Engineer: The target is the glutathione-regulated potassium-efflux system ancillary protein KefF.

Target sequence: MHALIVVSHPLPDSLTHSVATAIAQGIAESDPQNSSELADLTQEGFNPTFTAEDMAAFHLTGATPAEVVAEQSRIDKADALVLVFPVYWWSMPGLLKGWIDRVFSNGWAYEETADGNVVKKLGRLRVHLVALGAASQKNLRYSRVYRCV

Starting antibody Fv, numbered sequentially along each chain: VH: EVQLQESGPSLVKPSQTLSLTCSVTGDSVFLNKRSWIRKFPGNKLEYMGYISGRAKRYYHPSLKSRISITRDTSKNQYYLQLNSVTTEDTATYYCARYPMEYWGQGTSVTVSS VL: DIVLTQSPATLSVTPGDSVSLSCRASQSIKVDLHWYQQKSHESPRLLIKYGAALASGIPSRFSGSGSGTDFTLSINSVETEDFGMYFCQQDESKPYTFGGGTKLEIK

Folding the sequences together gives this model.
């Protein structure tokens, strides 16, 4: 099992990063064949802005932006996606939300059929959210993740 | 800031074992594929292999019989062993974190009597 | 093994010129092609991921295109700091392989 651990935090030495490392350690300890990869959206400079190019891709009238294709390609290599982030204003950070908005596009994450139905394309992927609040540590479920896969 | 640094001998005799260390700071060696790459004279690059997770390893098929990649998480280091070296193993050796955005500075190794 | 063939082997240009470097794969590698720069006495530096995505901190004068077997790295208005070796690398199929490199040198 390979996990992609996505971190969204403005600072490199954050609690969010420490939690991501702890998740990677738990994944490695649960099965010797497990592996993980860190995707630090801030360090990588991912652009969260949804543009006309993204709209064209979602409507299947233009090509998927190159940086979105790169994200989709690394998710395609993973069995699990883990999103680790601080809670800002009762929600996820704008950087992470923008990443979700752009990356989970028509034709990759789902597909509209000719009769107007939507077909899910990521049924193989397990997605986990680790939201960090000011008053709480984290709500991690390492063993449950691996048993579900 | 993620940093990688190779260390080890610059000269190894034929038939001996080449042993290199990659020291990592700013990151955990648990994360990502911890890779070794070498550059031969003449600017030819070879991806030698990686270690990932607790026990997941990959080695280039041409090296499989004589390569070993290991790590020590308490020291945040990982290692290359290449047995039975010949003069054809003379190269600059790099450690890198895959995807290969972070590389060590490289260490030059000469195999000669 | 997937062979990556880079051409030309050497490009001699003047600063301000625009150039294109070619990488051809022996079989389809989809978009799993990455470009690196290596200057003398330095480590490789990632420029382009997955055929076309600009790596963090890389100037916009660098761009990548292609999919399948034919890939191009373009440098719009070469600067003096751009001279050095350029390598393509694929990770669609093991063993991961590099191209033979293109040397970009001052004319």
């Amino acid at each position: 099992m390979h996990a992609l651990i996505v971190v969204s935090h403005p600072l490199p030495d954050s609690l969010t990063h420490s939690v991501a490392t702890a998740i990677a350690q738990g994944i490695a300890e649960s099965d010797p064949q497990n592996s993980s990869e860190l995707a630090d959206l801030t360090q990588e400079g991912f652009n969260p802005t949804f543009t006309a190019e993204d709209m064209a891709a979602f409507h299947l009238t233009g090509a998927t932006p190159a940086e979105v294709v790169a994200e989709q390609s690394r998710i395609d290599k993973a069995d699990a996606l883990v999103l680790v982030f601080p809670v800002y204003w009762w929600s996820m950070p704008g950087l992470l939300k923008g990443w979700i908005d752009r990356v989970f596009s028509n034709g990759w994450a789902y597909e509209e059929t000719a009769d107007g139905n939507v077909v899910k394309k990521l049924g193989r992927l397990r997605v986990h959210l680790v939201a960090l609040g000011a008053a709480s540590q984290k709500n991690l479920r390492y063993s449950r993740v691996y048993r579900c896969v | 800031e993620v940093q990688l640094q190779e260390s080890g001998p610059s000269l190894v005799k034929p038939s001996q074992t080449l042993s290199l260390t990659c020291s990592v700071t700013g990151d955990s060696v648990f994360l990502n594929k911890r890779s070794w790459i070498r550059k031969f004279p003449g600017n030819k690059l070879e991806y030698m292999g990686y270690i990932s997770g607790r026990a997941k390893r990959y080695y280039h098929p041409s090296l499989k019989s004589r390569i070993s990649i290991t790590r020590d998480t308490s020291k945040n280091q990982y290692y290359l062993q290449l047995n039975s070296v010949t003069t054809e193993d003379t190269a600059t050796y790099y450690c890198a974190r895959y995807p290969m955005e972070y590389w060590g500075q490289g260490t030059s190794v000469t195999v000669s009597s | 093994d997937i062979v990556l063939t880079q051409s030309p082997a050497t490009l001699s240009v003047t600063p301000g010129d625009s150039v294109s470097l070619s990488c051809r794969a022996s079989q389809s590698i989809k978009v799993d092609l990455h470009w690196y720069q290596q200057k003398s006495h330095e480590s490789p530096r990632l420029l382009i991921k997955y055929g076309a995505a600009l790596a963090s901190g890389i100037p916009s004068r660098f761009s990548g295109s292609g999919s399948g077997t034919d890939f191009t790295l373009s440098i719009n208005s070469v600067e003096t700091e751009d001279f050095g070796m350029y390598f393509c690398q694929q990770d669609e199929s093991k063993p991961y392989t590099f191209g033979g490199g293109t040397k970009l040198e001052i004319k």

Analyst: Every structure and effect described here comes from computer prediction, not measurement.

Engineer: What happens with heavy-chain serine 28 to tyrosine, asparagine 32 to alanine and lysine 56 to glutamine?

Analyst: They are predicted to diminish binding sharply, so the starting design stays. In it, heavy-chain Asn32 hydrogen-bonds to the backbone of target Ser36 and Leu38, while Ser28 and Lys56 only graze the target. The variant has no reliable bound structure, leaving the cause unclear.

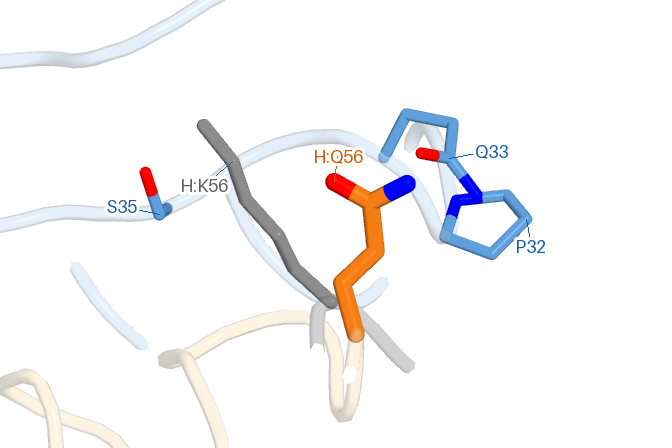
Heavy-chain lysine 56 to glutamine, overlaid on the earlier pose near target Pro32, Gln33 and Ser35, with old side chains gray, new ones orange and the target blue. These views use one predicted model apiece and draw its polar contacts as dashes; the text counts only contacts that most of the models share.

Engineer: Next come heavy-chain leucine 31 to valine and serine 52 to leucine, with light-chain serine 56 to tyrosine.

Analyst: These are expected to enhance affinity, and they enter the working design. Heavy-chain Val31 keeps target Leu38 but loses Ala24, while Leu52 rests against target Ser35. Light-chain Tyr56 trades a hydrogen bond to target Gln43 for a footprint across Glu44 and Gly45. Heavy-chain Lys56 also gains hydrogen bonds, so the benefit may be shared.

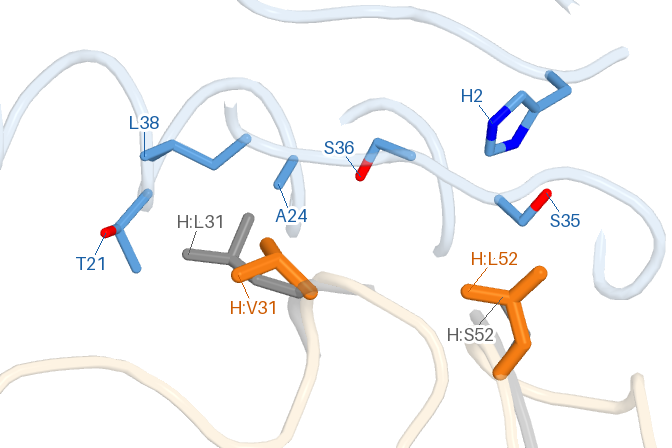
Heavy-chain leucine 31 to valine and serine 52 to leucine, with target Ala24, Ser35 and Leu38.

Engineer: How about heavy-chain phenylalanine 30 to isoleucine and arginine 54 to glycine, plus light-chain aspartate 91 to asparagine?

Analyst: The set is predicted to boost binding and carries forward. Heavy-chain Ile30 covers less of the target helix, retaining Ala28. Gly54 replaces arginine's contacts at target Ala28 and Pro32 with a backbone hydrogen bond to Asn34, perhaps because glycine lets the loop settle. Light-chain Asn91 forfeits a salt bridge to target Lys77. The contacts alone don't explain the gain.

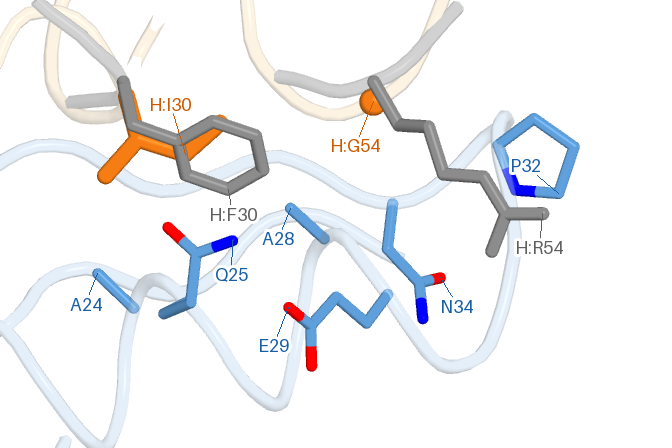
Heavy-chain phenylalanine 30 to isoleucine and arginine 54 to glycine, with target Ala28, Pro32 and Asn34.

Engineer: And valine 29 to isoleucine, valine 31 to isoleucine and alanine 55 to glycine, all heavy-chain?

Analyst: Together they are expected to enhance affinity, and the working design takes them all. Heavy-chain Ile31 reaches beyond target Leu38 to Thr21, Ala24 and Glu37, plausibly filling the space between helix and strand. Position 29 makes no lasting contact either way, and Gly55 lets go of target Pro32. Ile31 is the likeliest contributor, though it isn't tested alone.

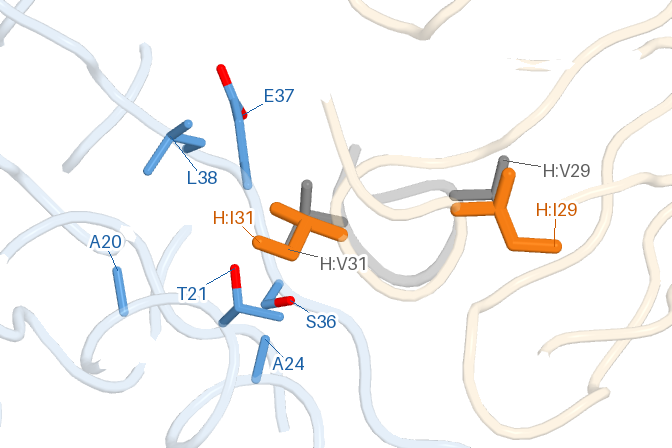
Heavy-chain valines 29 and 31 to isoleucine, with target Thr21, Ala24, Glu37 and Leu38.

Engineer: What about heavy-chain glycine 53 to valine and glycine 54 to phenylalanine, with light-chain alanine 52 to tyrosine?

Analyst: A large reduction in affinity is expected, so they are dropped. The heavy-chain glycines skim target Ala28, and light-chain Ala52 skims target Ala66. Bulk could crowd these spots or strain the loop, but no dependable pose emerges to tell us.

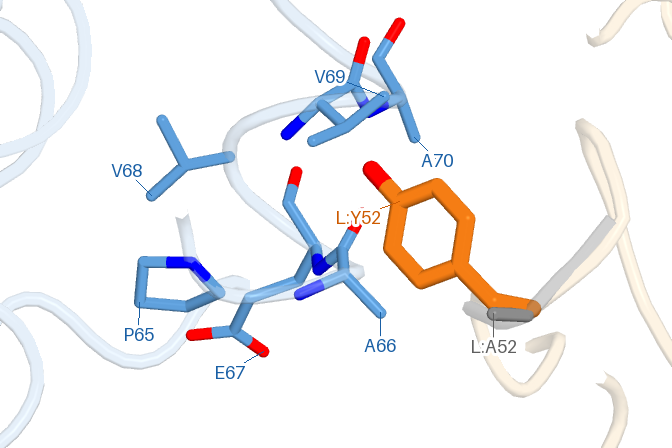
Light-chain alanine 52 to tyrosine, overlaid on the earlier pose near target Ala66, Glu67 and Ala70.

Engineer: Take heavy-chain serine 28 to isoleucine and glycine 54 to arginine, with light-chain tyrosine 56 to serine.

Analyst: That is predicted to diminish binding and isn't kept. Heavy-chain Ile28 meets target Thr21 and Gln25, Arg54 returns to Ala28 and Pro32, and light-chain Ser56 regains its bond to target Gln43. However, heavy-chain Ile30 loses target Ala24 and light-chain Tyr50 loses target Arg74. The new contacts may come at the expense of packing elsewhere.

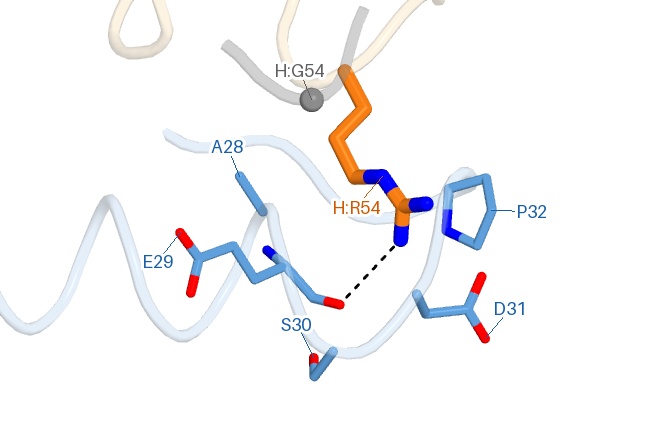
Heavy-chain glycine 54 to arginine, with target Ala28, Glu29 and Pro32.

Engineer: Suppose light-chain tyrosine 56 to serine comes with light-chain asparagine 91 to aspartate and heavy-chain leucine 52 to glutamine?

Analyst: Predicted binding is about the same, and the working design stands. Heavy-chain Gln52 lies against target Ser35 as leucine does. Light-chain Ser56 exchanges target Gly45 for the Gln43 bond, and Asp91 restores the salt bridge to target Lys77. Either these positions are tolerant or the effects cancel.

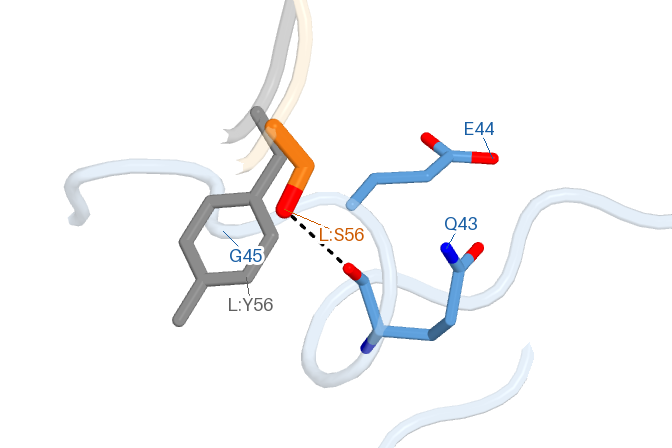
Light-chain tyrosine 56 to serine, with target Gln43, Glu44 and Gly45.

Engineer: Now heavy-chain isoleucine 31 to tyrosine and asparagine 32 to aspartate, plus light-chain aspartate 32 to valine?

Analyst: These changes are expected to reduce affinity and are left out. Heavy-chain Tyr31 adds hydrogen bonds to target Ala20 and Thr21 but loses Glu37. Heavy-chain Asp32 keeps its backbone bonds yet puts negative charge beside target Glu37, and light-chain Val32 cannot sustain the salt bridge to target Lys77. Both charge changes look unfavorable.

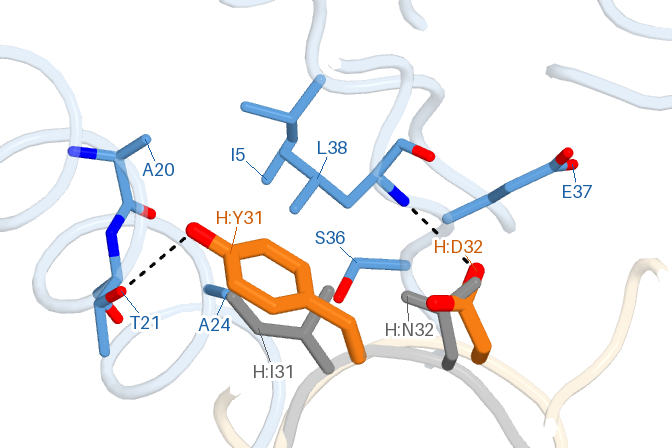
Heavy-chain isoleucine 31 to tyrosine and asparagine 32 to aspartate, with target Ala20, Thr21 and Glu37.

Engineer: What follows from heavy-chain proline 99 to glycine, with light-chain tyrosine 50 to lysine and tyrosine 56 to glutamate?

Analyst: They are expected to reduce affinity greatly, so none stays. Light-chain Tyr50 lies along target Ala70, Ser73 and Arg74. Lysine hydrogen-bonds to Ser73 but loses Arg74 and brings positive charge near target Lys77. Light-chain Glu56 touches only target Glu44, another acid, and heavy-chain Gly99 leaves target Glu37. Repulsion and lost packing probably combine.

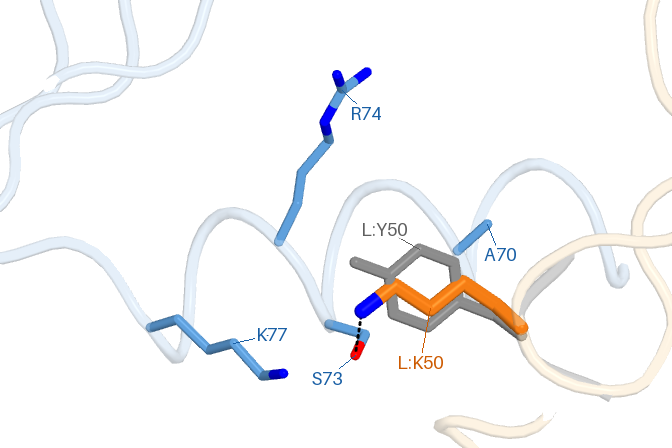
Light-chain tyrosine 50 to lysine, with target Ala70, Ser73, Arg74 and Lys77.

Engineer: And heavy-chain isoleucine 31 to glycine and leucine 52 to isoleucine, with light-chain tyrosine 50 to asparagine?

Analyst: Binding is predicted to diminish steeply, and the set is discarded. Heavy-chain Gly31 gains a backbone bond to target Glu37 but has no side chain to pack, and neighboring Asn32 loses its bond to target Ser36. Light-chain Asn50 reaches only target Ala70. Heavy-chain Ile52 retains target Ser35, which points suspicion at the two shrunken residues.

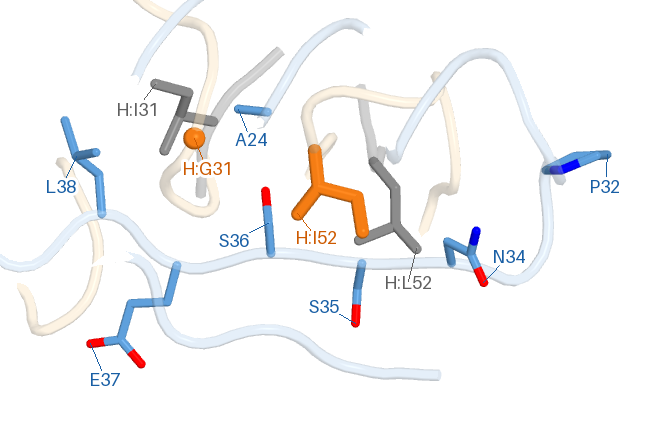
Heavy-chain isoleucine 31 to glycine and leucine 52 to isoleucine, with target Ser35, Glu37 and Leu38.

Engineer: The next round has heavy-chain isoleucine 30 to asparagine and leucine 52 to glutamine, plus light-chain tyrosine 50 to glutamine.

Analyst: It is expected to reduce affinity substantially and isn't adopted. Heavy-chain Ile30 sits on target Ala24 and Gln25 in the working design, whereas asparagine hardly engages the helix. Light-chain Gln50 holds only target Ala70. Heavy-chain Gln52 adds bonds to the backbone of target Gln33 and Asn34 and appeared in a neutral round, so lost helix packing is the likelier cause.

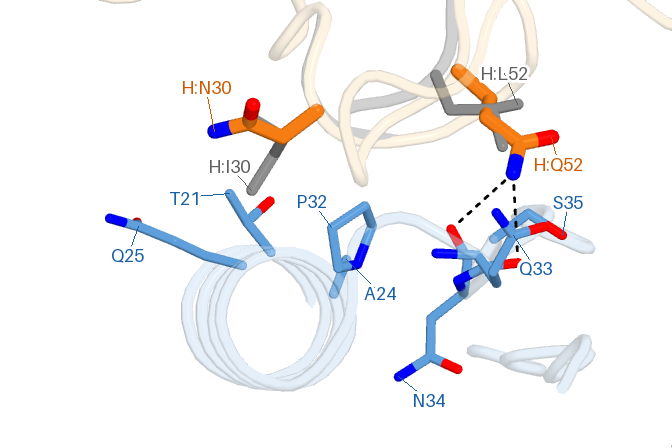
Heavy-chain leucine 52 to glutamine and isoleucine 30 to asparagine, with target Ala24, Gln25, Gln33 and Asn34.

Engineer: How do heavy-chain isoleucine 31 to serine, asparagine 32 to glycine and glycine 53 to alanine fare?

Analyst: They are predicted to diminish binding severely and are set aside. Heavy-chain Ser31 merely brushes the patch isoleucine fills. Gly32 keeps the backbone bond to target Ser36 but loses Glu37 and Leu38, while Ala53 still skims target Ala28. Backbone pairing alone seems insufficient here.

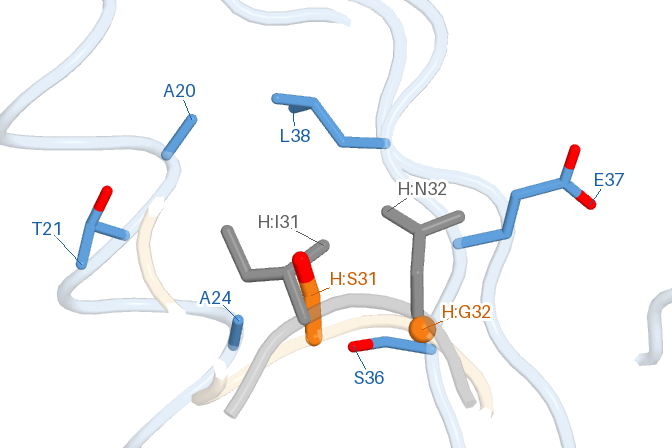
Heavy-chain isoleucine 31 to serine and asparagine 32 to glycine, with target Ala24, Ser36, Glu37 and Leu38.

Engineer: What of heavy-chain leucine 52 to phenylalanine and tyrosine 98 to alanine, with light-chain tyrosine 56 to glycine?

Analyst: The combination is expected to reduce affinity, so it goes no further. Heavy-chain Phe52 spreads from target Ser35 to His2 and Ser36, but light-chain Gly56 nearly abandons target Glu44 and Gly45. Heavy-chain Tyr98 only grazes target Lys77, though removing its ring might unsettle the antibody's own loop.

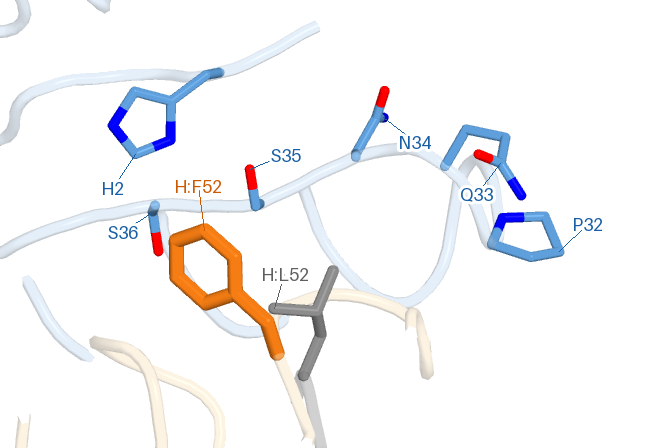
Heavy-chain leucine 52 to phenylalanine, with target His2, Ser35 and Ser36.

Engineer: Then heavy-chain asparagine 32 to tyrosine, with light-chain valine 31 to phenylalanine and alanine 53 to valine?

Analyst: These are predicted to diminish binding, and the working design holds. Heavy-chain Tyr32 preserves the backbone bonds and adds packing against target Leu38. Light-chain Phe31 leans on target Val69, and Val53 extends from target Ala66 to Glu67. Contacts increase, so they don't account for the decline.

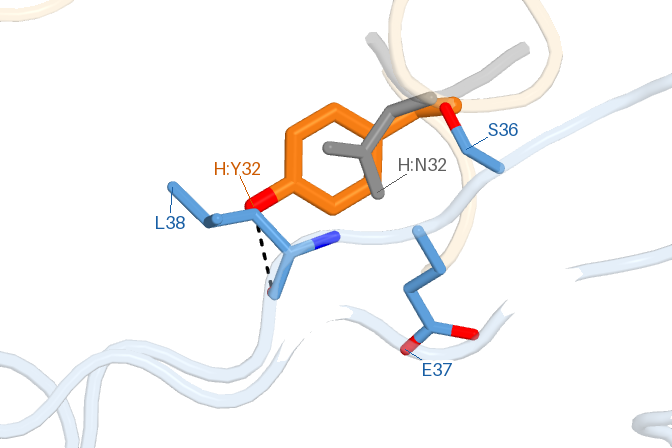
Heavy-chain asparagine 32 to tyrosine, with target Ser36, Glu37 and Leu38.

Engineer: Consider heavy-chain glycine 54 to leucine, with light-chain isoleucine 29 to valine and tyrosine 56 to serine.

Analyst: Affinity is expected to be reduced, and they aren't retained. Heavy-chain Leu54 presses against target Ala28 and Glu29, while light-chain position 29 stays out of contact. Light-chain Ser56 gives up tyrosine's packing, this time without bonding to target Gln43. That may contribute, as may replacing a flexible glycine.

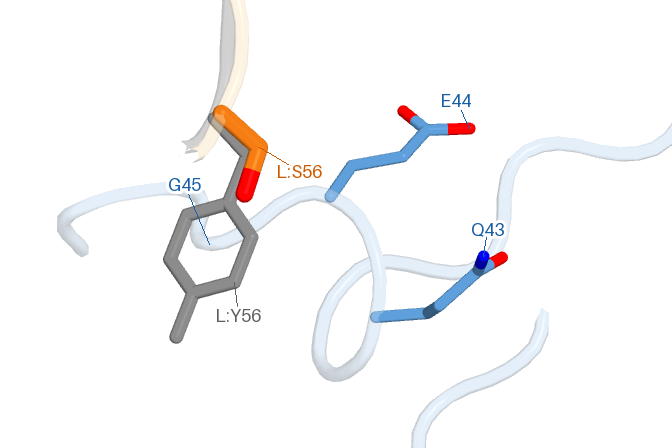
Light-chain tyrosine 56 to serine, with target Gln43, Glu44 and Gly45.

Engineer: And heavy-chain leucine 52 to proline, with light-chain tyrosine 50 to glycine and alanine 52 to proline?

Analyst: They are predicted to diminish binding drastically and are rejected. No trustworthy complex results. Glycine removes the ring that lies on target Ala70, Ser73 and Arg74, and the prolines could distort the loops facing target Ser35 and Ala66.

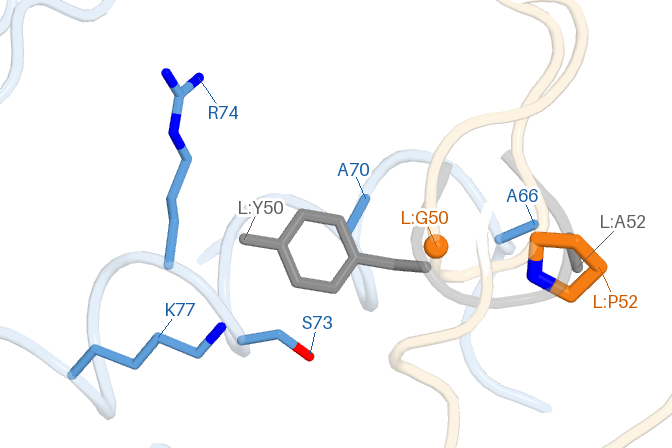
Light-chain tyrosine 50 to glycine and alanine 52 to proline, with target Ala66, Ala70, Ser73 and Arg74.

Engineer: What about heavy-chain tyrosine 102 to leucine, with light-chain tyrosine 56 to histidine and asparagine 91 to tryptophan?

Analyst: Affinity is expected to stay essentially level, so the working design remains. Light-chain His56 covers target Glu44 and Gly45 as tyrosine does, and Trp91, like asparagine, scarcely reaches target Lys77. Heavy-chain Leu102 loses the hydrogen bond to target Gln43, which appears dispensable in this combination.

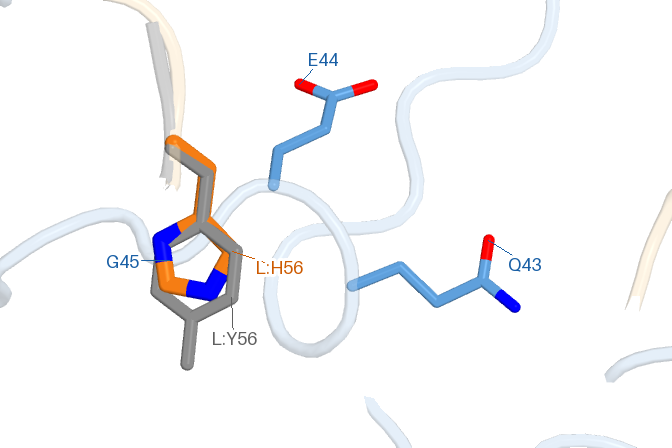
Light-chain tyrosine 56 to histidine, with target Gln43, Glu44 and Gly45.

Engineer: Which design comes out best overall?

Analyst: The one from round four, which carries the changes of rounds two and three. It is predicted to boost binding greatly over the start, with a confidently modelled interface.

Its sequence is: VH: EVQLQESGPSLVKPSQTLSLTCSVTGDSIIINKRSWIRKFPGNKLEYMGYILGGGKRYYHPSLKSRISITRDTSKNQYYLQLNSVTTEDTATYYCARYPMEYWGQGTSVTVSS VL: DIVLTQSPATLSVTPGDSVSLSCRASQSIKVDLHWYQQKSHESPRLLIKYGAALAYGIPSRFSGSGSGTDFTLSINSVETEDFGMYFCQQNESKPYTFGGGTKLEIK

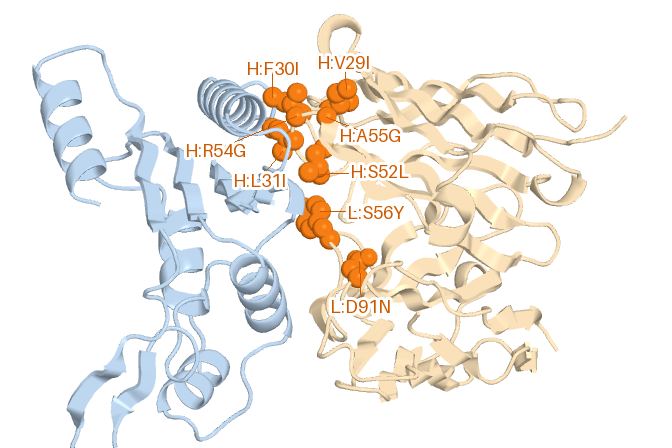
The final complex, with the target pale blue, the binder pale orange and side chains that differ from the start as orange spheres.

Engineer: So what does this target want from a binder?

Analyst: The predictions favor hydrophobic side chains at heavy-chain 30 and 31, here isoleucines, against the target helix around Ala24, with Ile31 bridging to Leu38. Beside them, heavy-chain Asn32 pairs with the Ser36 to Leu38 strand, and Pro99 rests on target Glu37. On the other helix they favor light-chain Tyr50 across target Ala70, Ser73 and Arg74, and light-chain Asp32 opposite target Lys77. Heavy-chain 52 accepts leucine or glutamine, light-chain 56 accepts tyrosine, histidine or sometimes serine, and light-chain 91 seems permissive.

They disfavor tiny residues at heavy-chain 31, replacing heavy-chain Asn32 or light-chain Tyr50, bulk at heavy-chain 54, and like charges near target Glu37 or Lys77. Because every round bundles changes, these preferences are inferences, and extra contacts alone don't ensure better predicted binding.